# Walking a minibinder across a CENP-V/GFA domain

The surface covered here is a patch of β-strands, bordered by loops and a helix, on a CENP-V/GFA domain-containing protein from Rachicladosporium. The binder is a strand-rich protein of 94 residues. Every complex described is a model, and every binding outcome is a prediction rather than a measurement.

Target sequence: MTDDDQTPEGRAEITTYHCLCSQLLGGTRLPIETMPKRQLDNSFIAIPGDFGKSPLATISTQDLLVDSVPTVLRLDDGFEKRYAARCGRCGLMTGYYLDRSQLDNAETGVNEDVLYILPDSLEATDKIRQST

Starting binder: QNSITVIQLDNPDGGKKYRIEVPADGLSEAVEIDGIVILIQFYEPAKVELIQLSEDKYLIKVLDENDNVLKEVEINKGQVATIQYDKDGVTAKV

Predicted structure:
């Protein structure tokens, strides 16, 4: 198996992703389906950031709007507070963030360190071409 | 016309200068140059120039077919820019 990172200084090995409304929302160096999944709802676990500034970033996003009012979900063993992340053009929910209290009881508010991406909420450029 | 073209240009002010041409087919493409990532989606014909201003800072210009400047935005190495152009106009965000 040889590496595949020999793209000339132009084209990047980055997959772009769109909302179902066709708004460009971001890109990843690896396909979203290769990201870890959350057992609760099969959402993909992504680390947002700028690829060159954050080596742990798995997705770069643009034009996502985050709800200011969280949704509280009742789970088998407690409650979960989520902030929906939506396409800035059409408002469709594409993912969510958790409240900081889900990780550290001393803090509240949106935890933007981890983005949970809903299955089938984003379309890769290649899938858009293949749908016709 | 169906692929990304990146051409390094002469820059009389010094520093690196590139022209990036992307098909105007409404599908997005990604370009990485000098640690800068640009996601580009063109529905209308356009070009992108990437111009080094200093060691870590670059200028992105979006040009139409006639080389009129539609938009400019500054970007630093390691950052990601998103450029879109359609009938309603152009956006460039970092």
């Amino acid at each position: 198996m040889t590496d595949d990172d020999q793209t000339p200084e132009g084209r990047a090995e980055i997959t772009t992703y769109h909302c179902l409304c066709s708004q460009l929302l971001g890109g990843t160096r690896l396909p979203i389906e290769t990201m870890p999944k959350r057992q609760l709802d099969n959402s993909f676990i992504a680390i947002p950031g700028d690829f060159g500034k954050s080596p742990l970033a798995t997705i770069s996003t643009q034009d996502l709007l985050v709800d200011s009012v969280p949704t509280v979900l009742r789970l088998d063993d407690g409650f979960e507070k989520r902030y929906a992340a939506r396409c800035g053009r059409c408002g469709l929910m594409t993912g969510y963030y958790l409240d900081r209290s889900q990780l550290d009881n001393a803090e509240t508010g949106v935890n933007e360190d981890v983005l949970y991406i809903l299955p089938d909420s984003l379309e890769a450029t290649d899938k858009i071409r293949q749908s016709t | 016309q169906n692929s990304i073209t990146v051409i390094q240009l002469d820059n009389p002010d010094g520093g690196k200068k590139y022209r990036i041409e992307v098909p105007a087919d409404g599908l997005s493409e990604a370009v990485e140059i000098d640690g800068i990532v640009i996601l580009i989606q063109f529905y209308e014909p356009a070009k992108v120039e990437l111009i080094q201003l200093s060691e870590d800072k670059y200028l992105i210009k979006v040009l139409d077919e006639n080389d009129n400047v539609l938009k400019e935005v500054e970007i630093n190495k390691g950052q990601v820019a998103t450029i879109q152009y359609d009938k309603d106009g152009v956006t460039a965000k970092v």

Initially, binder strand 3 runs along the target loop from Gly10 to Ile14, strand 4 touches target Ile14 and Gly26, and strand 8 lies over target Leu24, Ser60 and Gln62. Each trial makes one or more substitutions in the incumbent, the best design so far, and is compared with it.

## Trial 1: S28G

Taken on its own, S28G is predicted to favor binding. Ser28, in a binder loop, rests on target Thr16 and hydrogen-bonds to His18. Gly28 instead uses its backbone to bond with target Thr16, His18 and Thr125, probably because losing the side chain lets the loop settle closer. Binder Gln41 also gains hydrogen bonds to the backbone of target Ser22 and Leu24. S28G is carried forward.

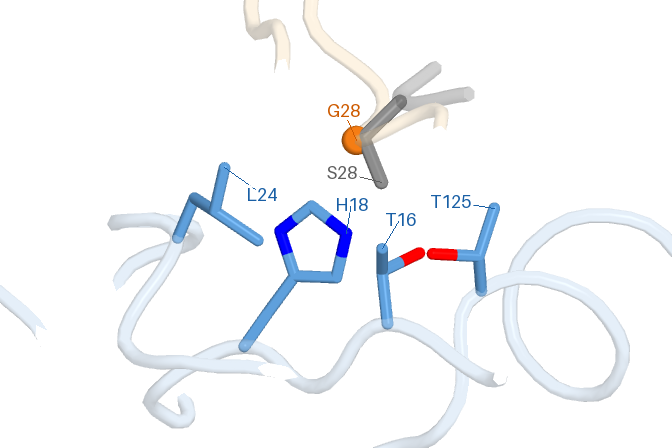
S28G beside target Thr16, His18, Leu24 and Thr125, with the old side chain gray, the new one orange and target residues blue. Throughout, dashed lines are the polar contacts of just the one model drawn; the text follows the consensus of the predictions, so the two can differ.

## Trial 2: I40M/Q79K

The computed outcome of I40M/Q79K is a gain in binding. On binder strand 4, Met40 only grazes target Leu24, as isoleucine does. In a binder loop, Lys79 keeps glutamine's contact with target Lys53 and adds a salt bridge to Asp50. That charge pairing is a plausible cause, but neither substitution is tested alone. Both join the incumbent.

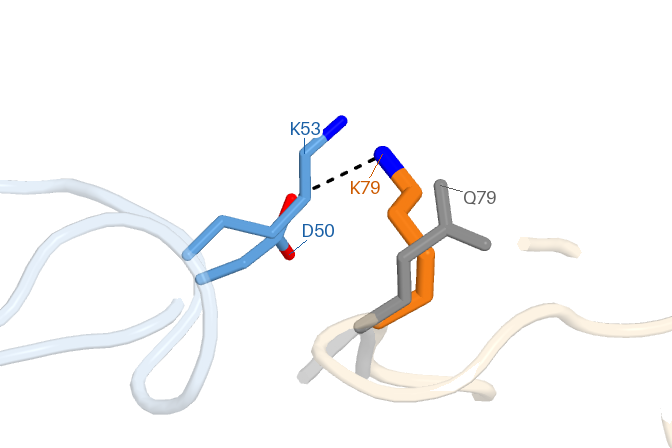
Q79K with target Asp50 and Lys53.

## Trial 3: Q41D

With Q41D, modelled binding worsens sharply. Gln41, on binder strand 4, bonds to the backbone of target Ser22 and Leu24. Asp41 loses those bonds and engages target His18, which in turn loses its bond to binder Gly28. Aspartate is shorter and cannot donate hydrogen bonds as an amide does, so it probably disrupts two anchors at once. Gln41 stays.

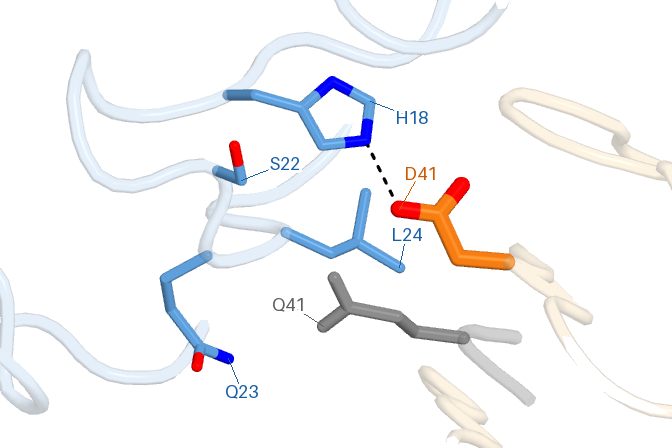
Q41D among target His18, Ser22, Gln23 and Leu24.

## Trial 4: T82Y

By itself, T82Y appears to favor binding in the model. Thr82, on binder strand 8, reaches only target Gln62. Tyrosine spreads across target Gly26, Ser60, Thr61 and Gln62, hydrogen-bonding to Ser60 and to the backbone of both Ser60 and Thr61. Glycine leaves room on a strand's surface, which likely suits a flat ring with a polar tip. This design becomes the incumbent.

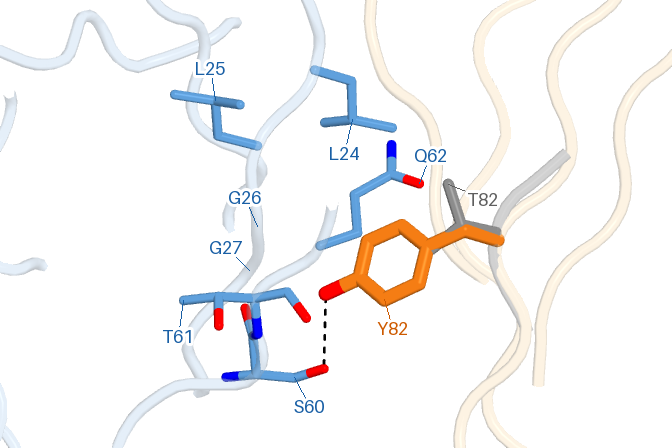
T82Y against target Leu24 to Gly27 and Ser60 to Gln62.

## Trial 5: Q41N

The predicted outcome of Q41N is a loss of binding. Binder Asn41 still touches target Leu24, but the bonds to the Ser22 and Leu24 backbone disappear. Asparagine offers the same amide on a side chain one carbon shorter, so reach seems to matter as well as chemistry. The incumbent keeps Gln41.

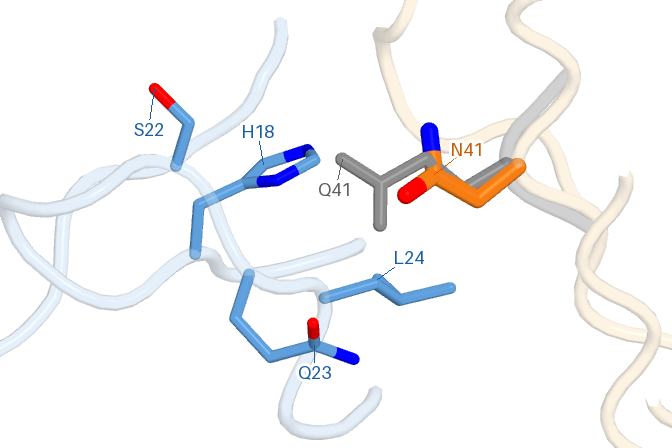
Q41N near target His18, Ser22, Gln23 and Leu24.

## Trial 6: Y82T/Q84T

For Y82T/Q84T, computed binding worsens. On binder strand 8, Thr82 gives up tyrosine's hydrogen bonds and touches only target Gln62, while Thr84 loses glutamine's bond to target Gln23. Trial 4 suggests that removing the tyrosine could explain the loss, leaving the cost of Q84T unknown. Neither is kept.

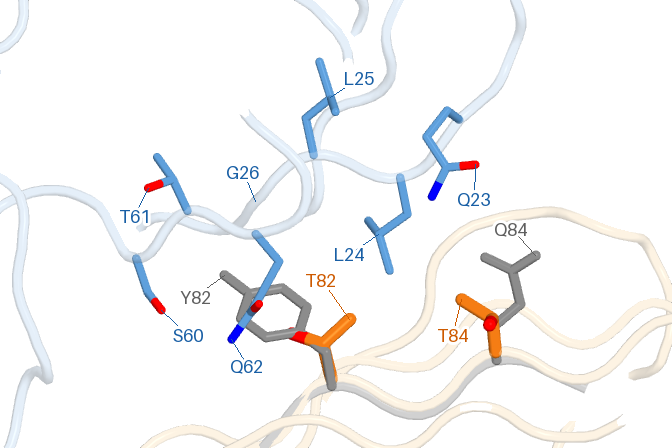
Y82T/Q84T with target Gln23 to Gly26 and Ser60 to Gln62.

## Trial 7: E29K

Taken alone, E29K is predicted to be binding-neutral. In the incumbent, Glu29 on binder strand 3 forms a salt bridge with Arg129 of the target helix, whereas Lys29 merely brushes target Thr16. Tolerance of a charge reversal suggests that this bridge contributes little, perhaps because water competes for both charges. Glu29 remains.

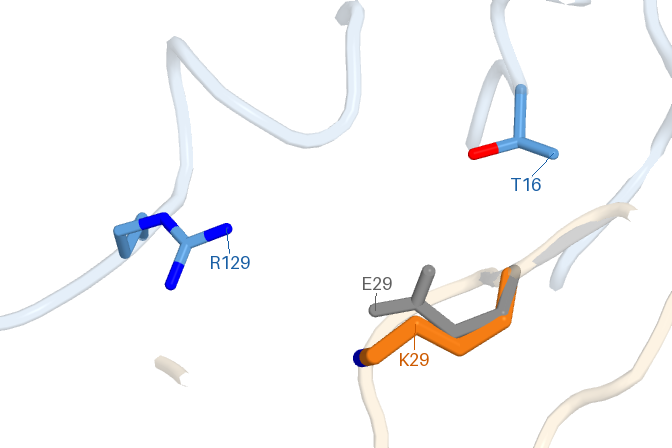
E29K with target Thr16 and Arg129.

## Trial 8: N2F

The modelled outcome of N2F is no real change in binding. Asn2, in the binder's N-terminal loop, lies against target Arg129, but Phe2 finds no lasting partner. A salt bridge appears between binder Asp25 and Arg129. That bridge also forms in the weaker-scoring design of trial 5, so it is a poor guide to outcome. The incumbent stands.

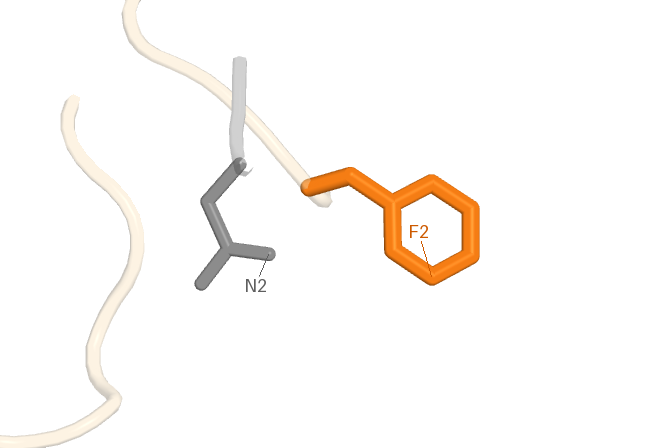
N2F, with the old binder laid onto the new pose and no target residue near enough to draw.

## Trial 9: L39Y/V80N

With L39Y/V80N, predicted binding holds. Leu39, on binder strand 4, touches target Thr16 and Gly26. Tyrosine extends this to Ile14, Gly27 and Ser60, with a hydrogen bond to the serine. On strand 8, Asn80 hydrogen-bonds to target Asp50 and Ser60, which valine simply rests against. Meanwhile, binder Val37 loses target Phe51. The new bonds may only repay the cost of displacing water, or the substitutions may offset each other. Neither is adopted.

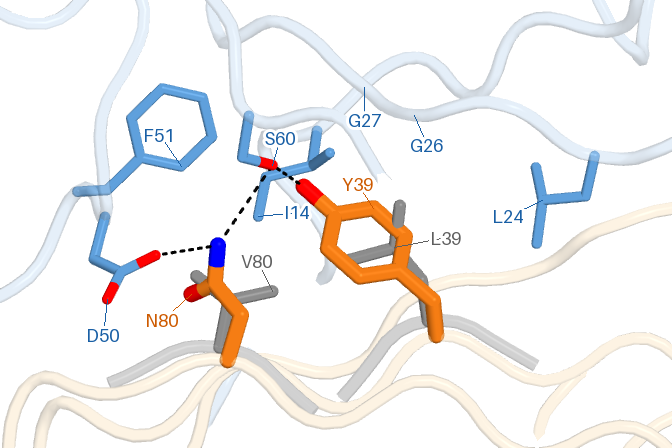
L39Y/V80N amid target Ile14, Gly26, Gly27, Asp50, Phe51 and Ser60.

## Trial 10: V6Y

On its own, V6Y appears binding-neutral in the model. Val6, on binder strand 1, hardly reaches target Pro8, while tyrosine contacts Glu9 and hydrogen-bonds to it. A bond to a possibly mobile target loop may be worth little. Val6 stays.

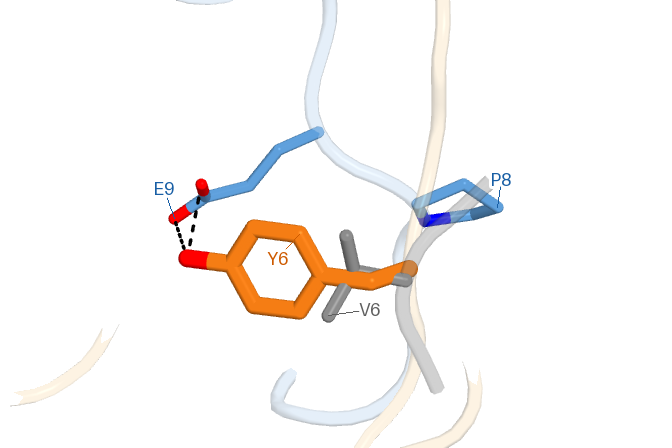
V6Y beside target Pro8 and Glu9.

## Trial 11: N2H

The computed outcome of N2H is essentially unchanged binding. Like phenylalanine, binder His2 gives up asparagine's contact with target Arg129 and finds no steady replacement, suggesting that the contact is dispensable. The incumbent is retained.

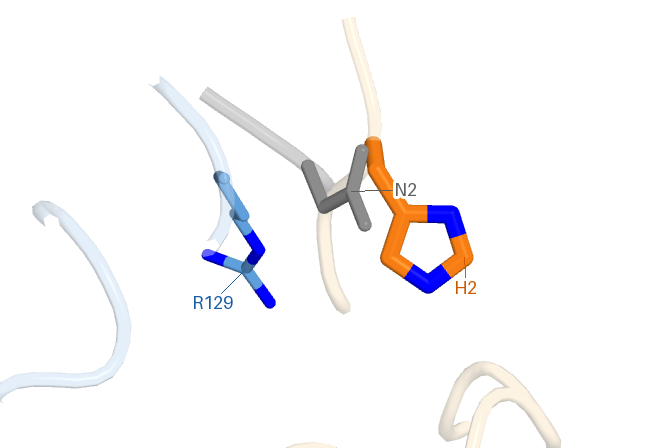
N2H with target Arg129.

## Trial 12: E32M

Under E32M, modelled binding holds. Glu32, on binder strand 3, makes a backbone hydrogen bond with target Gly10, touches Ala12 and forms a salt bridge with Arg29. Methionine retains only the Ala12 contact, and the bridge from binder Asp25 to target Arg129 reappears. The contacts do not clearly explain why these losses cost so little. Glu32 remains.

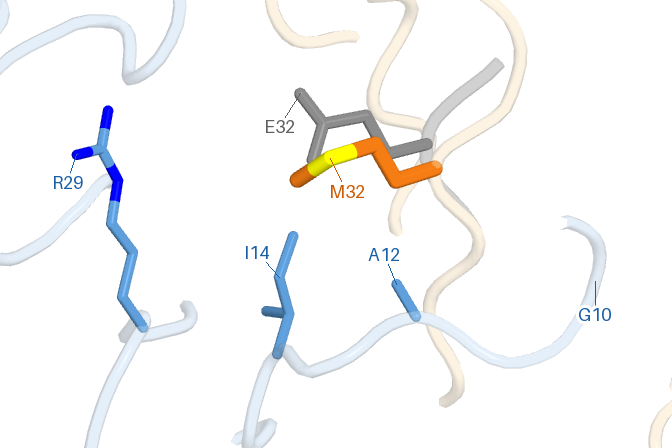
E32M with target Gly10, Ala12, Ile14 and Arg29.

## Trial 13: V31A/Q41E/G78L

Taken together, V31A/Q41E/G78L is predicted to disfavor binding strongly. In the incumbent, binder Val31 on strand 3 skims target Gly10 and Ala12, Gln41 holds the Ser22 and Leu24 backbone, and loop residue Gly78 bonds backbone to backbone with target Lys53. The variant cannot be placed reliably on the target, so its contacts are unknown. Losing the Gln41 amide is a reasonable suspect, and leucine may strain a loop shaped by glycine, but the effects cannot be separated. All three are discarded.

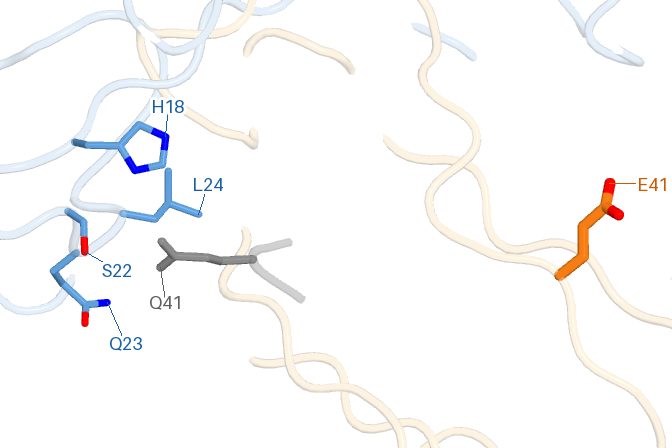
Q41E with target His18, Ser22, Gln23 and Leu24, the variant laid onto the earlier design's pose.

## Trial 14: N2D/A30G/I33V

The predicted outcome of N2D/A30G/I33V is a gain in binding. Binder Asp2 loses asparagine's contact with target Arg129. On strand 3, Ala30's packing against target Ile14 gives way to a backbone-to-backbone hydrogen bond from Gly30. Val33 rests on target Arg11, whereas isoleucine touches Gly10, and binder Val6 and Val31 also gain Arg11. The smaller residues may let the strand and the target loop fit together better, though no single substitution can be credited. All three are carried forward.

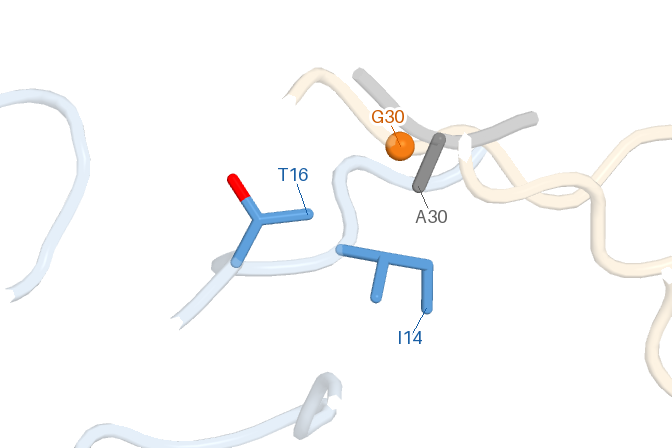
A30G beside target Ile14 and Thr16.

## Trial 15: D2N

With the reversion D2N, computed binding holds. Neither residue at binder position 2 keeps a steady target contact. This isolates N2D and suggests that the preceding gain comes from A30G, I33V or both. Asp2 stays in the incumbent.

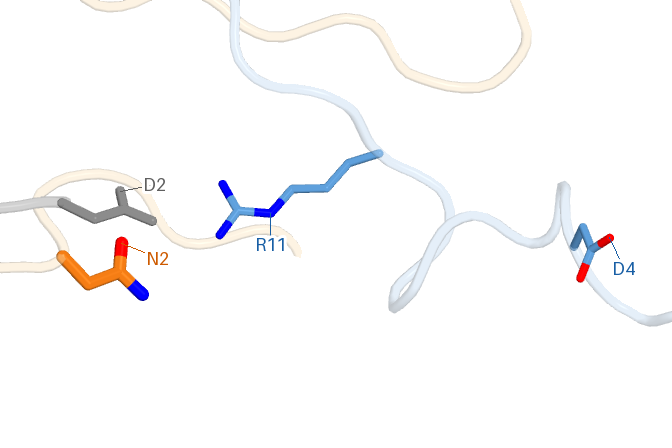
D2N with target Asp4 and Arg11.

## Trial 16: L39Q

Taken on its own, L39Q is predicted to disfavor binding heavily. Binder Leu39 now packs against target Ile14, and glutamine trades that contact for a hydrogen bond to the backbone of target Gly27. Binder Gly30 also loses its bond to Ile14, and Tyr82 its contact with target Gly26. Since tyrosine is tolerated here alongside V80N, the position probably needs a substantial nonpolar surface, which leucine and an aromatic ring both supply. Leu39 is retained.

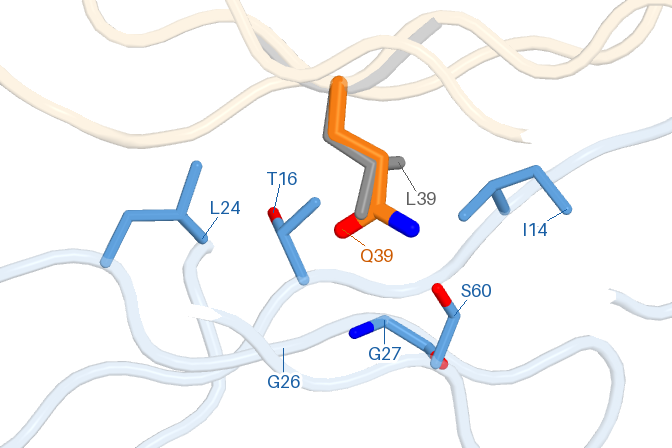
L39Q among target Ile14, Thr16, Leu24, Gly26, Gly27 and Ser60.

## The resulting design

The overall best is the design from trial 14, carrying N2D/S28G/A30G/I33V/I40M/Q79K/T82Y. It is predicted to bind far better than the starting design, and its interface is modelled with confidence.

Final binder: QDSITVIQLDNPDGGKKYRIEVPADGLGEGVEVDGIVILMQFYEPAKVELIQLSEDKYLIKVLDENDNVLKEVEINKGKVAYIQYDKDGVTAKV

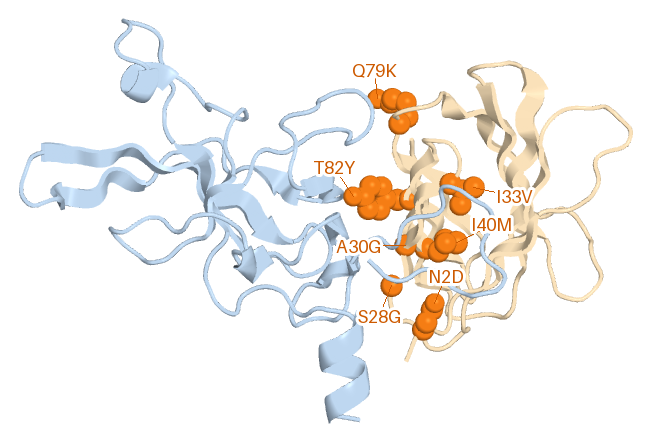
The whole final complex, with the target pale blue, the binder pale orange and side chains that differ from the start as orange spheres.

## What this target wants from a binder

The predictions favor three anchoring side chains on the binder: glutamine at 41 to reach the target backbone at Ser22 and Leu24, tyrosine at 82 to cover target Gly26 and Ser60 to Gln62, and a hydrophobic residue such as leucine at 39 against target Ile14. They also favor glycine at 28, whose backbone meets target Thr16, His18 and Thr125. With less certain individual credit, they support Gly30 and Val33 along the target's Arg11 to Ile14 loop, and Lys79 opposite target Asp50.

The models argue against shortening Gln41 or making it acidic, putting glutamine at 39, and shrinking Tyr82 to threonine. Binder positions 2, 6, 29 and 32 tolerate the substitutions tried, so extra contacts or salt bridges there look less valuable than a close fit to the target's backbone.